# Nanobody variants against the phosphocarrier protein HPr

The target was the phosphocarrier protein HPr from Fibrobacterota.

Target sequence: MITKIFTVSNKLGIHARPAGMIVDITGQAKSDVSIVFEGSKANAKSILNVMMLAIPAGSEVKFEIDGDDEELVVQQLEKLFDDHFNEEPC

Starting nanobody (VHH), numbered sequentially along the chain: QLQLVESGGGLVQPGGSLRLSCEASGFTLSNSITGWYRQAPGKQRELVANITSEGITDYADSVKGRFTISRDNAKNTVYLQMNSLRPEDTAIYYCAKVIIYSDGSLPFYWGKGTPVTVSS

Co-folded model of the target and the binder:
Amino acid sequence: MITKIFTVSNKLGIHARPAGMIVDITGQAKSDVSIVFEGSKANAKSILNVMMLAIPAGSEVKFEIDGDDEELVVQQLEKLFDDHFNEEPC
Amino acid sequence: QLQLVESGGGLVQPGGSLRLSCEASGFTLSNSITGWYRQAPGKQRELVANITSEGITDYADSVKGRFTISRDNAKNTVYLQMNSLRPEDTAIYYCAKVIIYSDGSLPFYWGKGTPVTVSS
Repeated sequence: MITKIFTVSNKLGIHARPAGMIVDITGQAKSDVSIVFEGSKANAKSILNVMMLAIPAGSEVKFEIDGDDEELVVQQLEKLFDDHFNEEPC
Repeated sequence: QLQLVESGGGLVQPGGSLRLSCEASGFTLSNSITGWYRQAPGKQRELVANITSEGITDYADSVKGRFTISRDNAKNTVYLQMNSLRPEDTAIYYCAKVIIYSDGSLPFYWGKGTPVTVSS
């Protein structure tokens, strides 16, 4: 299991487009992936779950990744967050 | 004023059923997601089910096959039918709603919770 905290650095936060980009990674993962925000945990393989957390810009969000491909998944998520979801950074 | 009011919680024996209701007042018809969280004492709050305004649903693995989320737009109400209840389903159940605006904003609303106890 890998636990990783990312900062949401795009100006609009985790709206539908970033949520879709996250699920494009997690939906293909063999690992179980959980997303945690402000004490609420949800399955990160569902775009509805990711959007339901309503994560704003500037937030820290935690991913819990457990499975055979966990290192690849965390690297892909890290690149996505580091690139600000290809949106304007805050 | 915008409010979410949960009802239907209570005490039930293992194997029993409850139906929770979440009535939304003051909301206009909008693109939204309504969901149920639960939190047991000393545990992390978890999202157990959600449903979009179009009727698309998702469930946590821990409740799949036992819980069903549904909506009645005429009553502006979302239901959680909980069957085959187990002691580990004991928690305070919270309704929450996210409104999806075209500008990307996601205003979040939280109910007060309704307690559910599953015990013999």

All structures and outcomes were computed rather than measured, with each effect drawn from a comparison of predicted interfaces.

## 1. Thr52 to Asn

With Thr52 changed to Asn in the binder's CDR2, predicted affinity increased relative to the starting design. Both side chains lay against target Leu48, and the differences appeared nearby: binder Ile56 now also met Leu48, and binder Asp58 reached target Ser46. Replacing the β-branched threonine may have let the loop settle closer to this part of the target. The edit was carried forward.

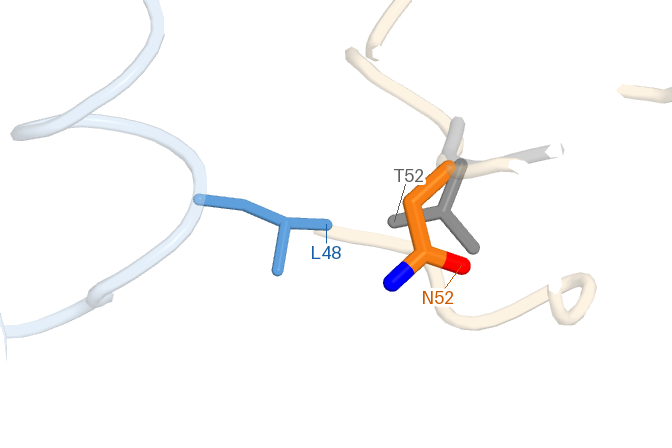
Binder Thr52 to Asn beside target Leu48, with the old side chain in gray, the new one in orange and the target in blue. The close-ups each come from a single predicted structure, whose polar contacts are dashed; some don't hold up in repeat predictions, and the text doesn't count them.

## 2. Asn52 to His

Asn52 to His yielded a binder predicted to grip the target far less firmly than the best design so far. The asparagine had rested on target Leu48, whereas the histidine variant could not be placed reliably on the target. An imidazole ring may be too bulky for this CDR2 site, although there were no dependable contacts to confirm that.

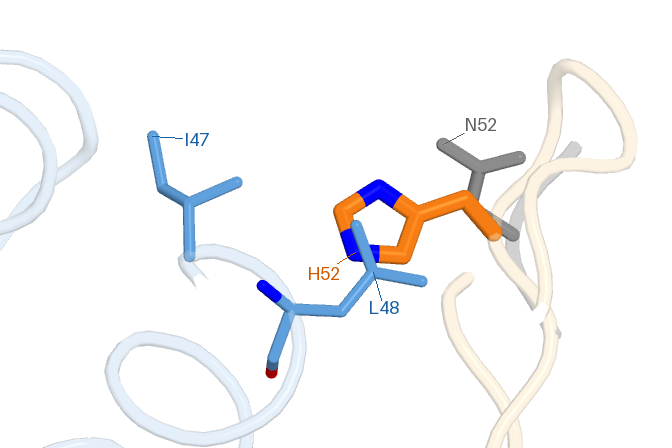
Binder Asn52 to His, laid onto the earlier design's pose, with target Ile47 and Leu48.

## 3. Ile100 to Pro

The Ile100 to Pro variant, in CDR3, performed worse in the prediction than the best design so far. Proline kept the contact that isoleucine had made with target Met51, and binder Ile33 gained one with the same residue, so the contacts did not explain the decline. Proline restricts the backbone and lacks an amide hydrogen, either of which might have disfavored the loop's binding shape.

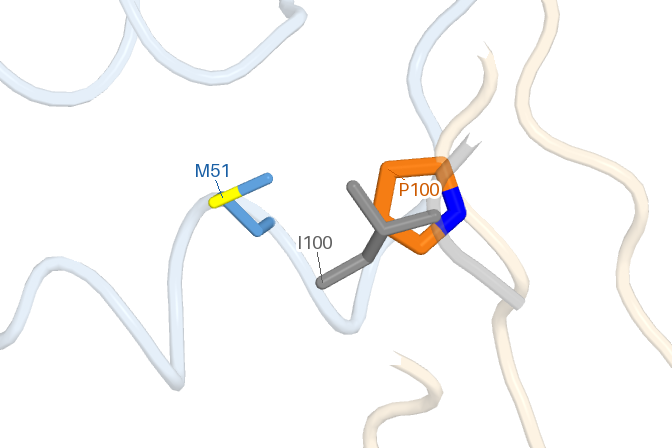
Binder Ile100 to Pro beside target Met51.

## 4. Leu106 to Phe

Carrying Leu106 to Phe in CDR3, the modelled complex appeared about as stable as that of the best design so far. Leucine had touched target Ala54, while the larger ring extended across target Gly13, Ile14, His15, Ala54 and Ile55. Binder Ile33 also reached target Met51. The wider footprint brought no evident benefit, suggesting that added coverage of these target residues was worth little, and Leu106 was retained.

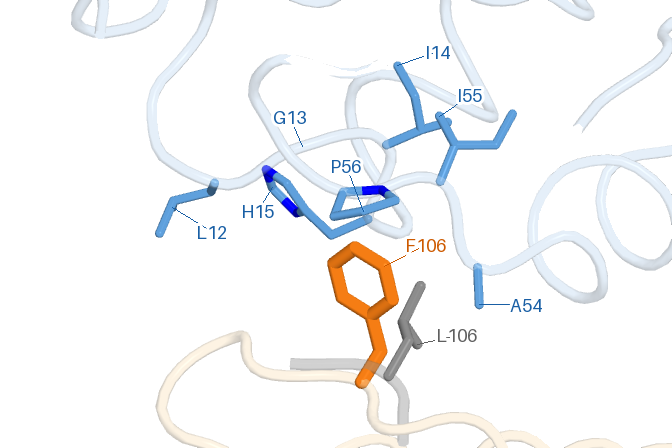
Binder Leu106 to Phe among target Leu12 through His15 and Ala54 through Pro56.

## 5. Gly104 to Glu

When Gly104 to Glu was introduced in CDR3, the prediction was a severe impairment of binding. The glycine had only grazed target Leu12 and His15, and with glutamate no trustworthy arrangement of the complex emerged. The loop may depend on backbone angles that glycine adopts easily, or there may have been no room for a charged side chain.

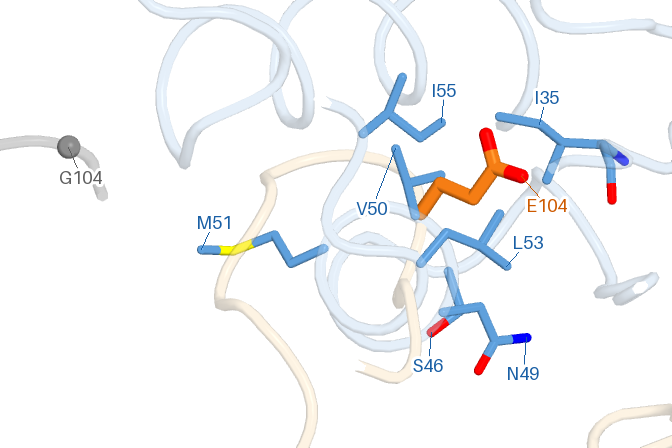
Binder Gly104 to Glu, laid onto the earlier design's pose, with target residues including Asn49, Val50, Met51 and Leu53.

## 6. Asn52 to Val

The Asn52 to Val edit sharply reduced predicted affinity compared with the best design so far. Valine still met target Leu48, but binder Ile33 and Ile56 both lost that residue, and binder Asp58 parted from target Ser46. New contacts of binder Ile33 with target Met51 and binder Leu106 with target His15 did not compensate.

Valine is β-branched like the original threonine, and neither supported the neighboring CDR2 contacts seen with asparagine. Together with the histidine result, this suggested a need for a compact side chain without β-branching, even beside a hydrophobic target residue. Asn52 stayed.

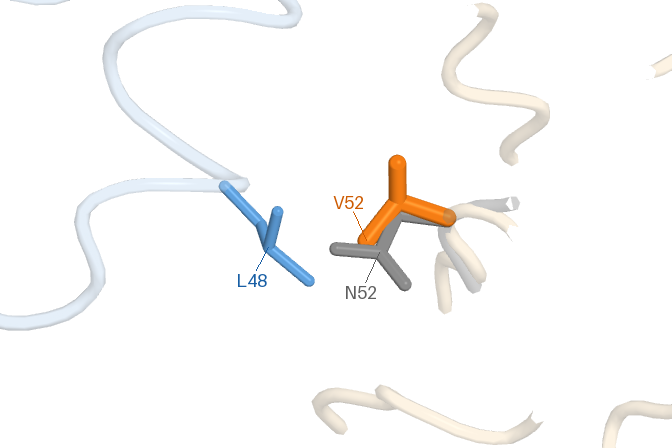
Binder Asn52 to Val beside target Leu48.

## 7. Ala96 to Lys

With Ala96 changed to Lys at the base of CDR3, computed affinity rose above that of the best design so far. Alanine had scarcely reached target Met52. Lysine lay against that residue and formed a hydrogen bond to its backbone, although binder Leu47 lost its own contact with the methionine.

Lysine probably suited the site because its methylene chain can cover a nonpolar side chain while its terminal amine donates a hydrogen bond to a backbone carbonyl. The edit was carried forward alongside Asn52.

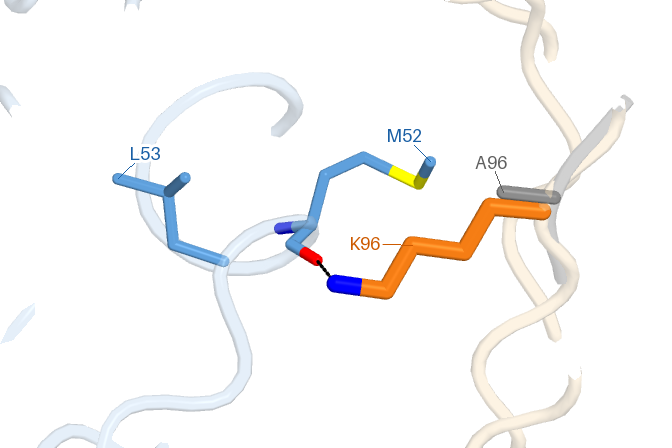
Binder Ala96 to Lys with target Met52 and Leu53.

## 8. Val98 to His

Val98 to His in CDR3 gave a binder expected to hold the target much more weakly than the best design so far. Valine had supplied a small nonpolar surface against target Met52, and the histidine variant had no reliably predicted binding position. A larger, more polar ring plausibly fitted poorly among the binder side chains gathered around this methionine.

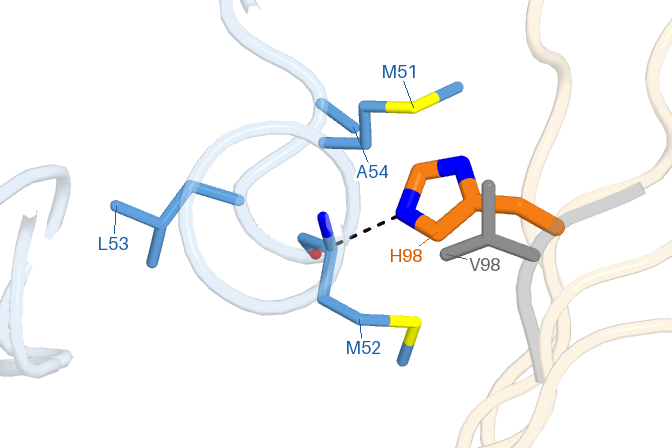
Binder Val98 to His with target Met51, Met52, Leu53 and Ala54.

## 9. Asn50 to Gln

Against the target, the Asn50 to Gln variant in CDR2 was predicted to perform far worse than the best design so far. Asparagine had touched target Leu48 and Met52 and hydrogen-bonded to target Asn49. Glutamine kept a bond to Asn49, lay against Leu48 and Asn49 and bonded to their backbones. It no longer touched target Met52, which binder Leu47 regained.

The added hydrogen bonds therefore did not translate into a better design, and the contacts did not readily explain so large a loss. One possibility was that the longer side chain fitted only with strain.

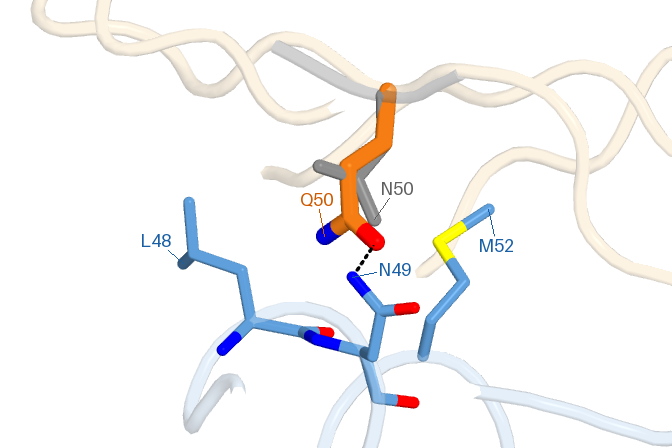
Binder Asn50 to Gln with target Leu48, Asn49 and Met52.

## 10. Gly35 to Leu

With Gly35 to Leu in CDR1, the computed complex appeared much less stable than that of the best design so far. Glycine had been just within reach of target Met52, and the leucine variant produced no credible bound structure. The absence of a side chain here probably left space for the methionine, which leucine would have filled.

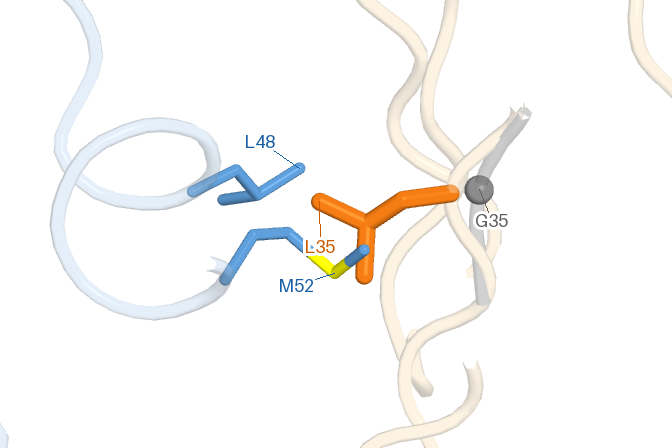
Binder Gly35 to Leu, laid onto the earlier design's pose, with target Leu48 and Met52.

## 11. Ile56 to Trp

Introducing Ile56 to Trp in CDR2 left predicted binding essentially unchanged from the best design so far. In that design the isoleucine made only glancing contact with target Leu48, and tryptophan did no more despite its size. The position appeared to lie at the rim of the interface, where a large ring could be accommodated without being used. The edit was not kept.

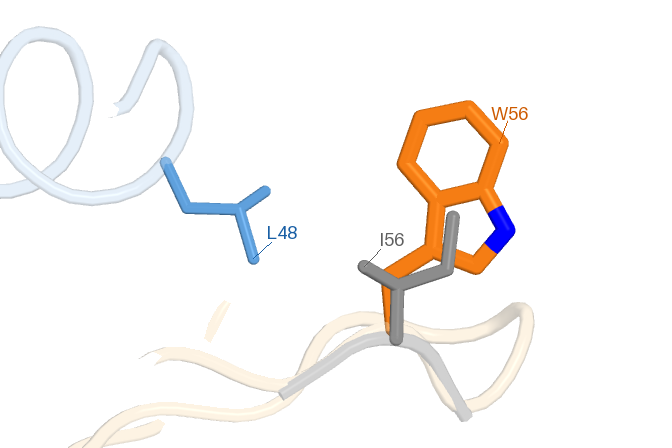
Binder Ile56 to Trp near target Leu48.

## 12. Ile33 to Phe

The Ile33 to Phe edit in CDR1 lowered modelled affinity relative to the best design so far. Both residues contacted target Leu48, Met51 and Met52, a hydrophobic patch on a helix. Around them, binder Asn52 lost target Leu48, binder Leu47 regained target Met52, and binder Asn50 and Lys96 added hydrogen bonds to the backbones of target Leu48 and Leu53, respectively. The rigid ring may have matched the patch less well than isoleucine and displaced Asn52, at a cost the new contacts did not repay.

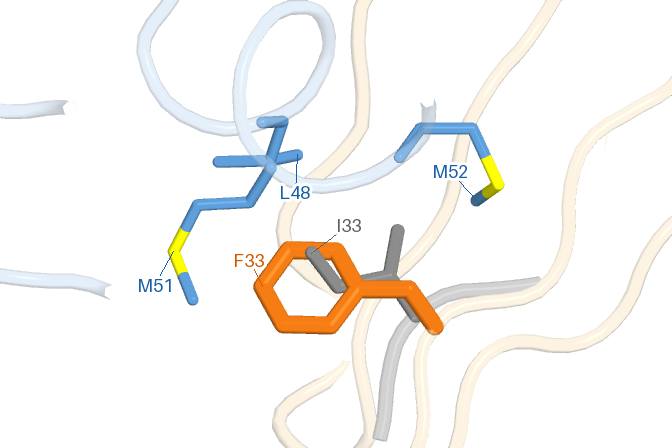
Binder Ile33 to Phe with target Leu48, Met51 and Met52.

## 13. Ile56 to Val

With binder Ile56 changed to Val, predicted affinity roughly matched that of the best design so far. The shorter valine sat against target Leu48, which isoleucine had only brushed. That this made no clear difference suggested the contact contributed little, and Ile56 was retained.

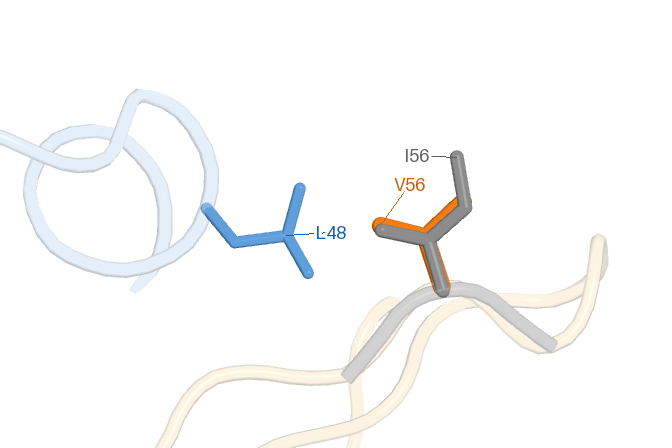
Binder Ile56 to Val near target Leu48.

## 14. Asp58 to Glu

Asp58 to Glu in CDR2 produced a binder predicted to grip about as firmly as the best design so far. Aspartate had touched target Ser46 and hydrogen-bonded to target Asn49. Glutamate, longer but equally charged, kept Ser46, gave up the hydrogen bond and reached target Leu48. The loss and the gain may have cancelled, and the edit was not carried forward.

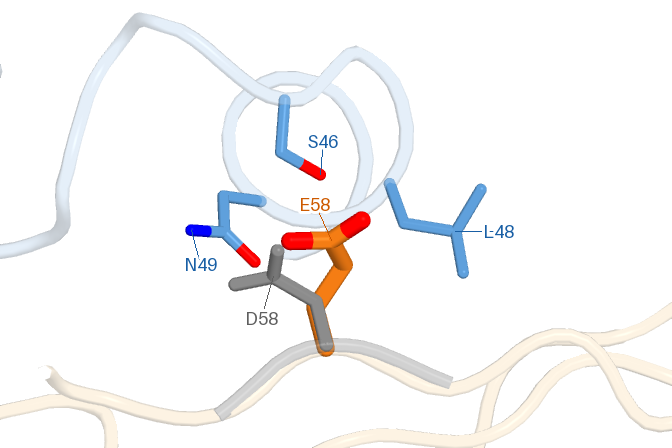
Binder Asp58 to Glu with target Ser46, Leu48 and Asn49.

## 15. Ile56 to Met

The Ile56 to Met variant performed on par with the best design so far in the prediction. The flexible methionine, like isoleucine, merely skimmed target Leu48. This agreed with the tryptophan and valine variants in pointing to a peripheral site indifferent to the shape of a hydrophobic side chain. Isoleucine again stayed.

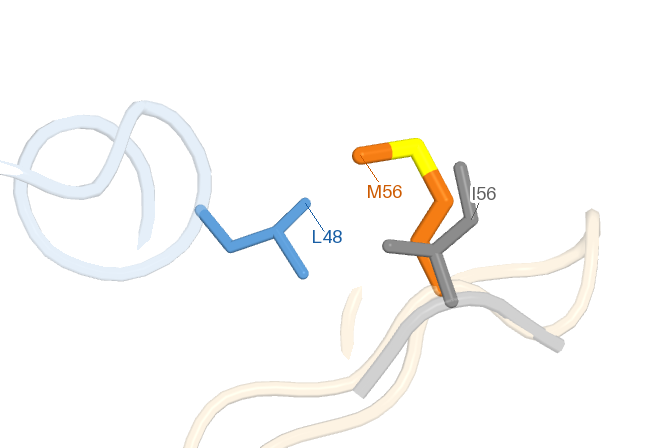
Binder Ile56 to Met near target Leu48.

## 16. Leu106 to Lys

Carrying Leu106 to Lys, the modelled complex appeared less stable than that of the best design so far. Lysine preserved the contact with target Ala54, but elsewhere in CDR3, Ile100 came away from target Met51 and Phe108 from target Ala54. Binder framework residue Arg45 also lost its backbone hydrogen bond with target Gly39. Since phenylalanine had been tolerated, a hydrophobic residue at binder position 106 may help to hold CDR3 against the target in a way that a charged one does not.

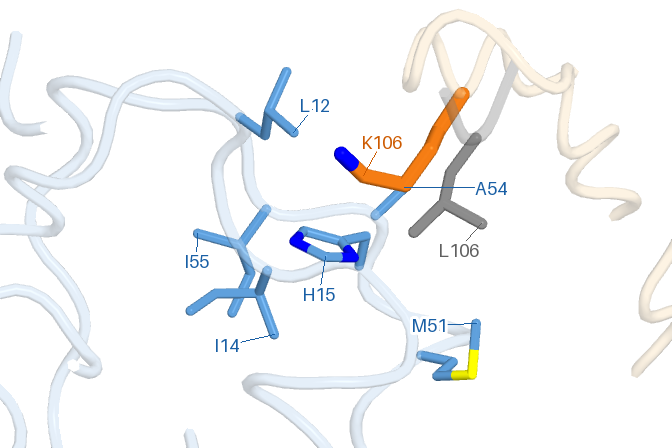
Binder Leu106 to Lys with target Leu12, Ile14, His15, Met51, Ala54 and Ile55.

## 17. Asp58 to Asn

When Asp58 to Asn was introduced, predicted binding improved over the best design so far. Aspartate had hydrogen-bonded to target Asn49 and simply touched target Ser46, whereas asparagine directed its hydrogen bond to Ser46. Binder Leu47 recovered its contact with target Met52, and binder Asn50 lost its contact with target Leu48.

Asparagine is close to aspartate in size but is neutral and can donate hydrogen bonds as well as accept them. Because lengthening the acid to glutamate had made no clear difference, the gain plausibly came from removing the charge or adding a donor. The edit was kept.

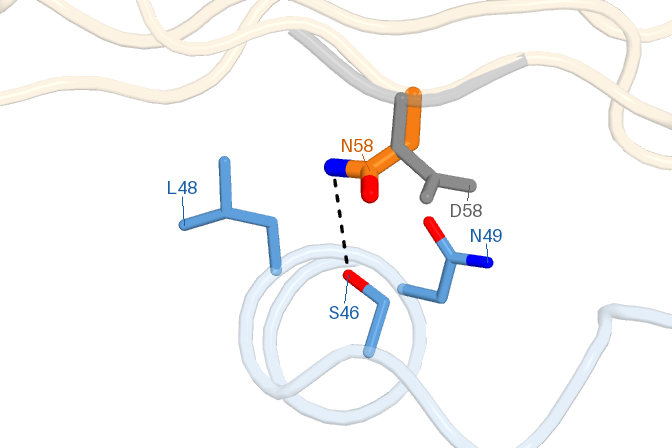
Binder Asp58 to Asn with target Ser46, Leu48 and Asn49.

## The resulting design

The best design overall combined Thr52 to Asn, Ala96 to Lys and Asp58 to Asn. It was predicted to bind far better than the starting design, and its interface was modelled with confidence.

Final sequence: QLQLVESGGGLVQPGGSLRLSCEASGFTLSNSITGWYRQAPGKQRELVANINSEGITNYADSVKGRFTISRDNAKNTVYLQMNSLRPEDTAIYYCKKVIIYSDGSLPFYWGKGTPVTVSS

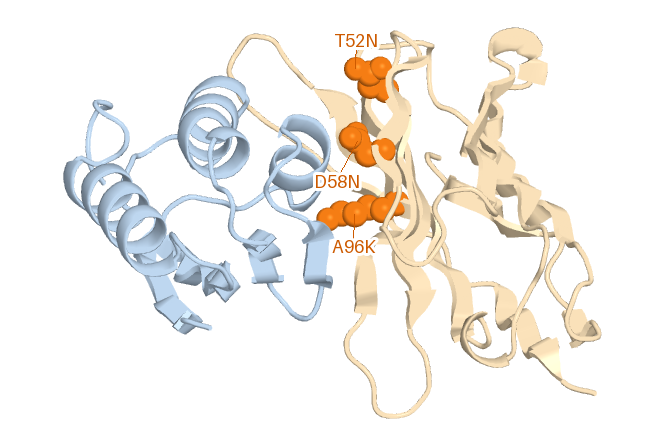
The whole final complex, with the target in pale blue, the binder in pale orange and the side chains that differ from the start as orange spheres.

## What the target wants from a binder

The predictions favored a close fit around the target's helical Leu48, Met51 and Met52. Aliphatic binder residues Ile33, Val98 and Ile100 covered this patch, and Lys96 added both packing and a hydrogen bond to the backbone of target Met52. In CDR2, short neutral amides were preferred: Asn50 bonded to target Asn49, Asn52 rested on target Leu48, and Asn58 bonded to target Ser46.

Binder Leu106 and Phe108 covered target Ala54, with either leucine or phenylalanine acceptable at position 106. The binder's framework residues Tyr37, Gln44, Arg45 and Leu47 engaged the target loop and strand from Glu38 to Ala42, partly through backbone pairing, but they were not varied and their preferences remained untested. Binder position 56 accepted every hydrophobic residue tried.

The predictions disfavored added bulk at binder positions 33, 50 and 98, histidine or β-branched residues at 52, proline at 100 and lysine at 106. They also favored keeping Gly35 and Gly104, where the replacement tried at each was very costly although the glycines hardly met the target. Extra contacts alone were a poor guide, and the favored side chains were those whose size and hydrogen-bonding character appeared to match the space around the target helix.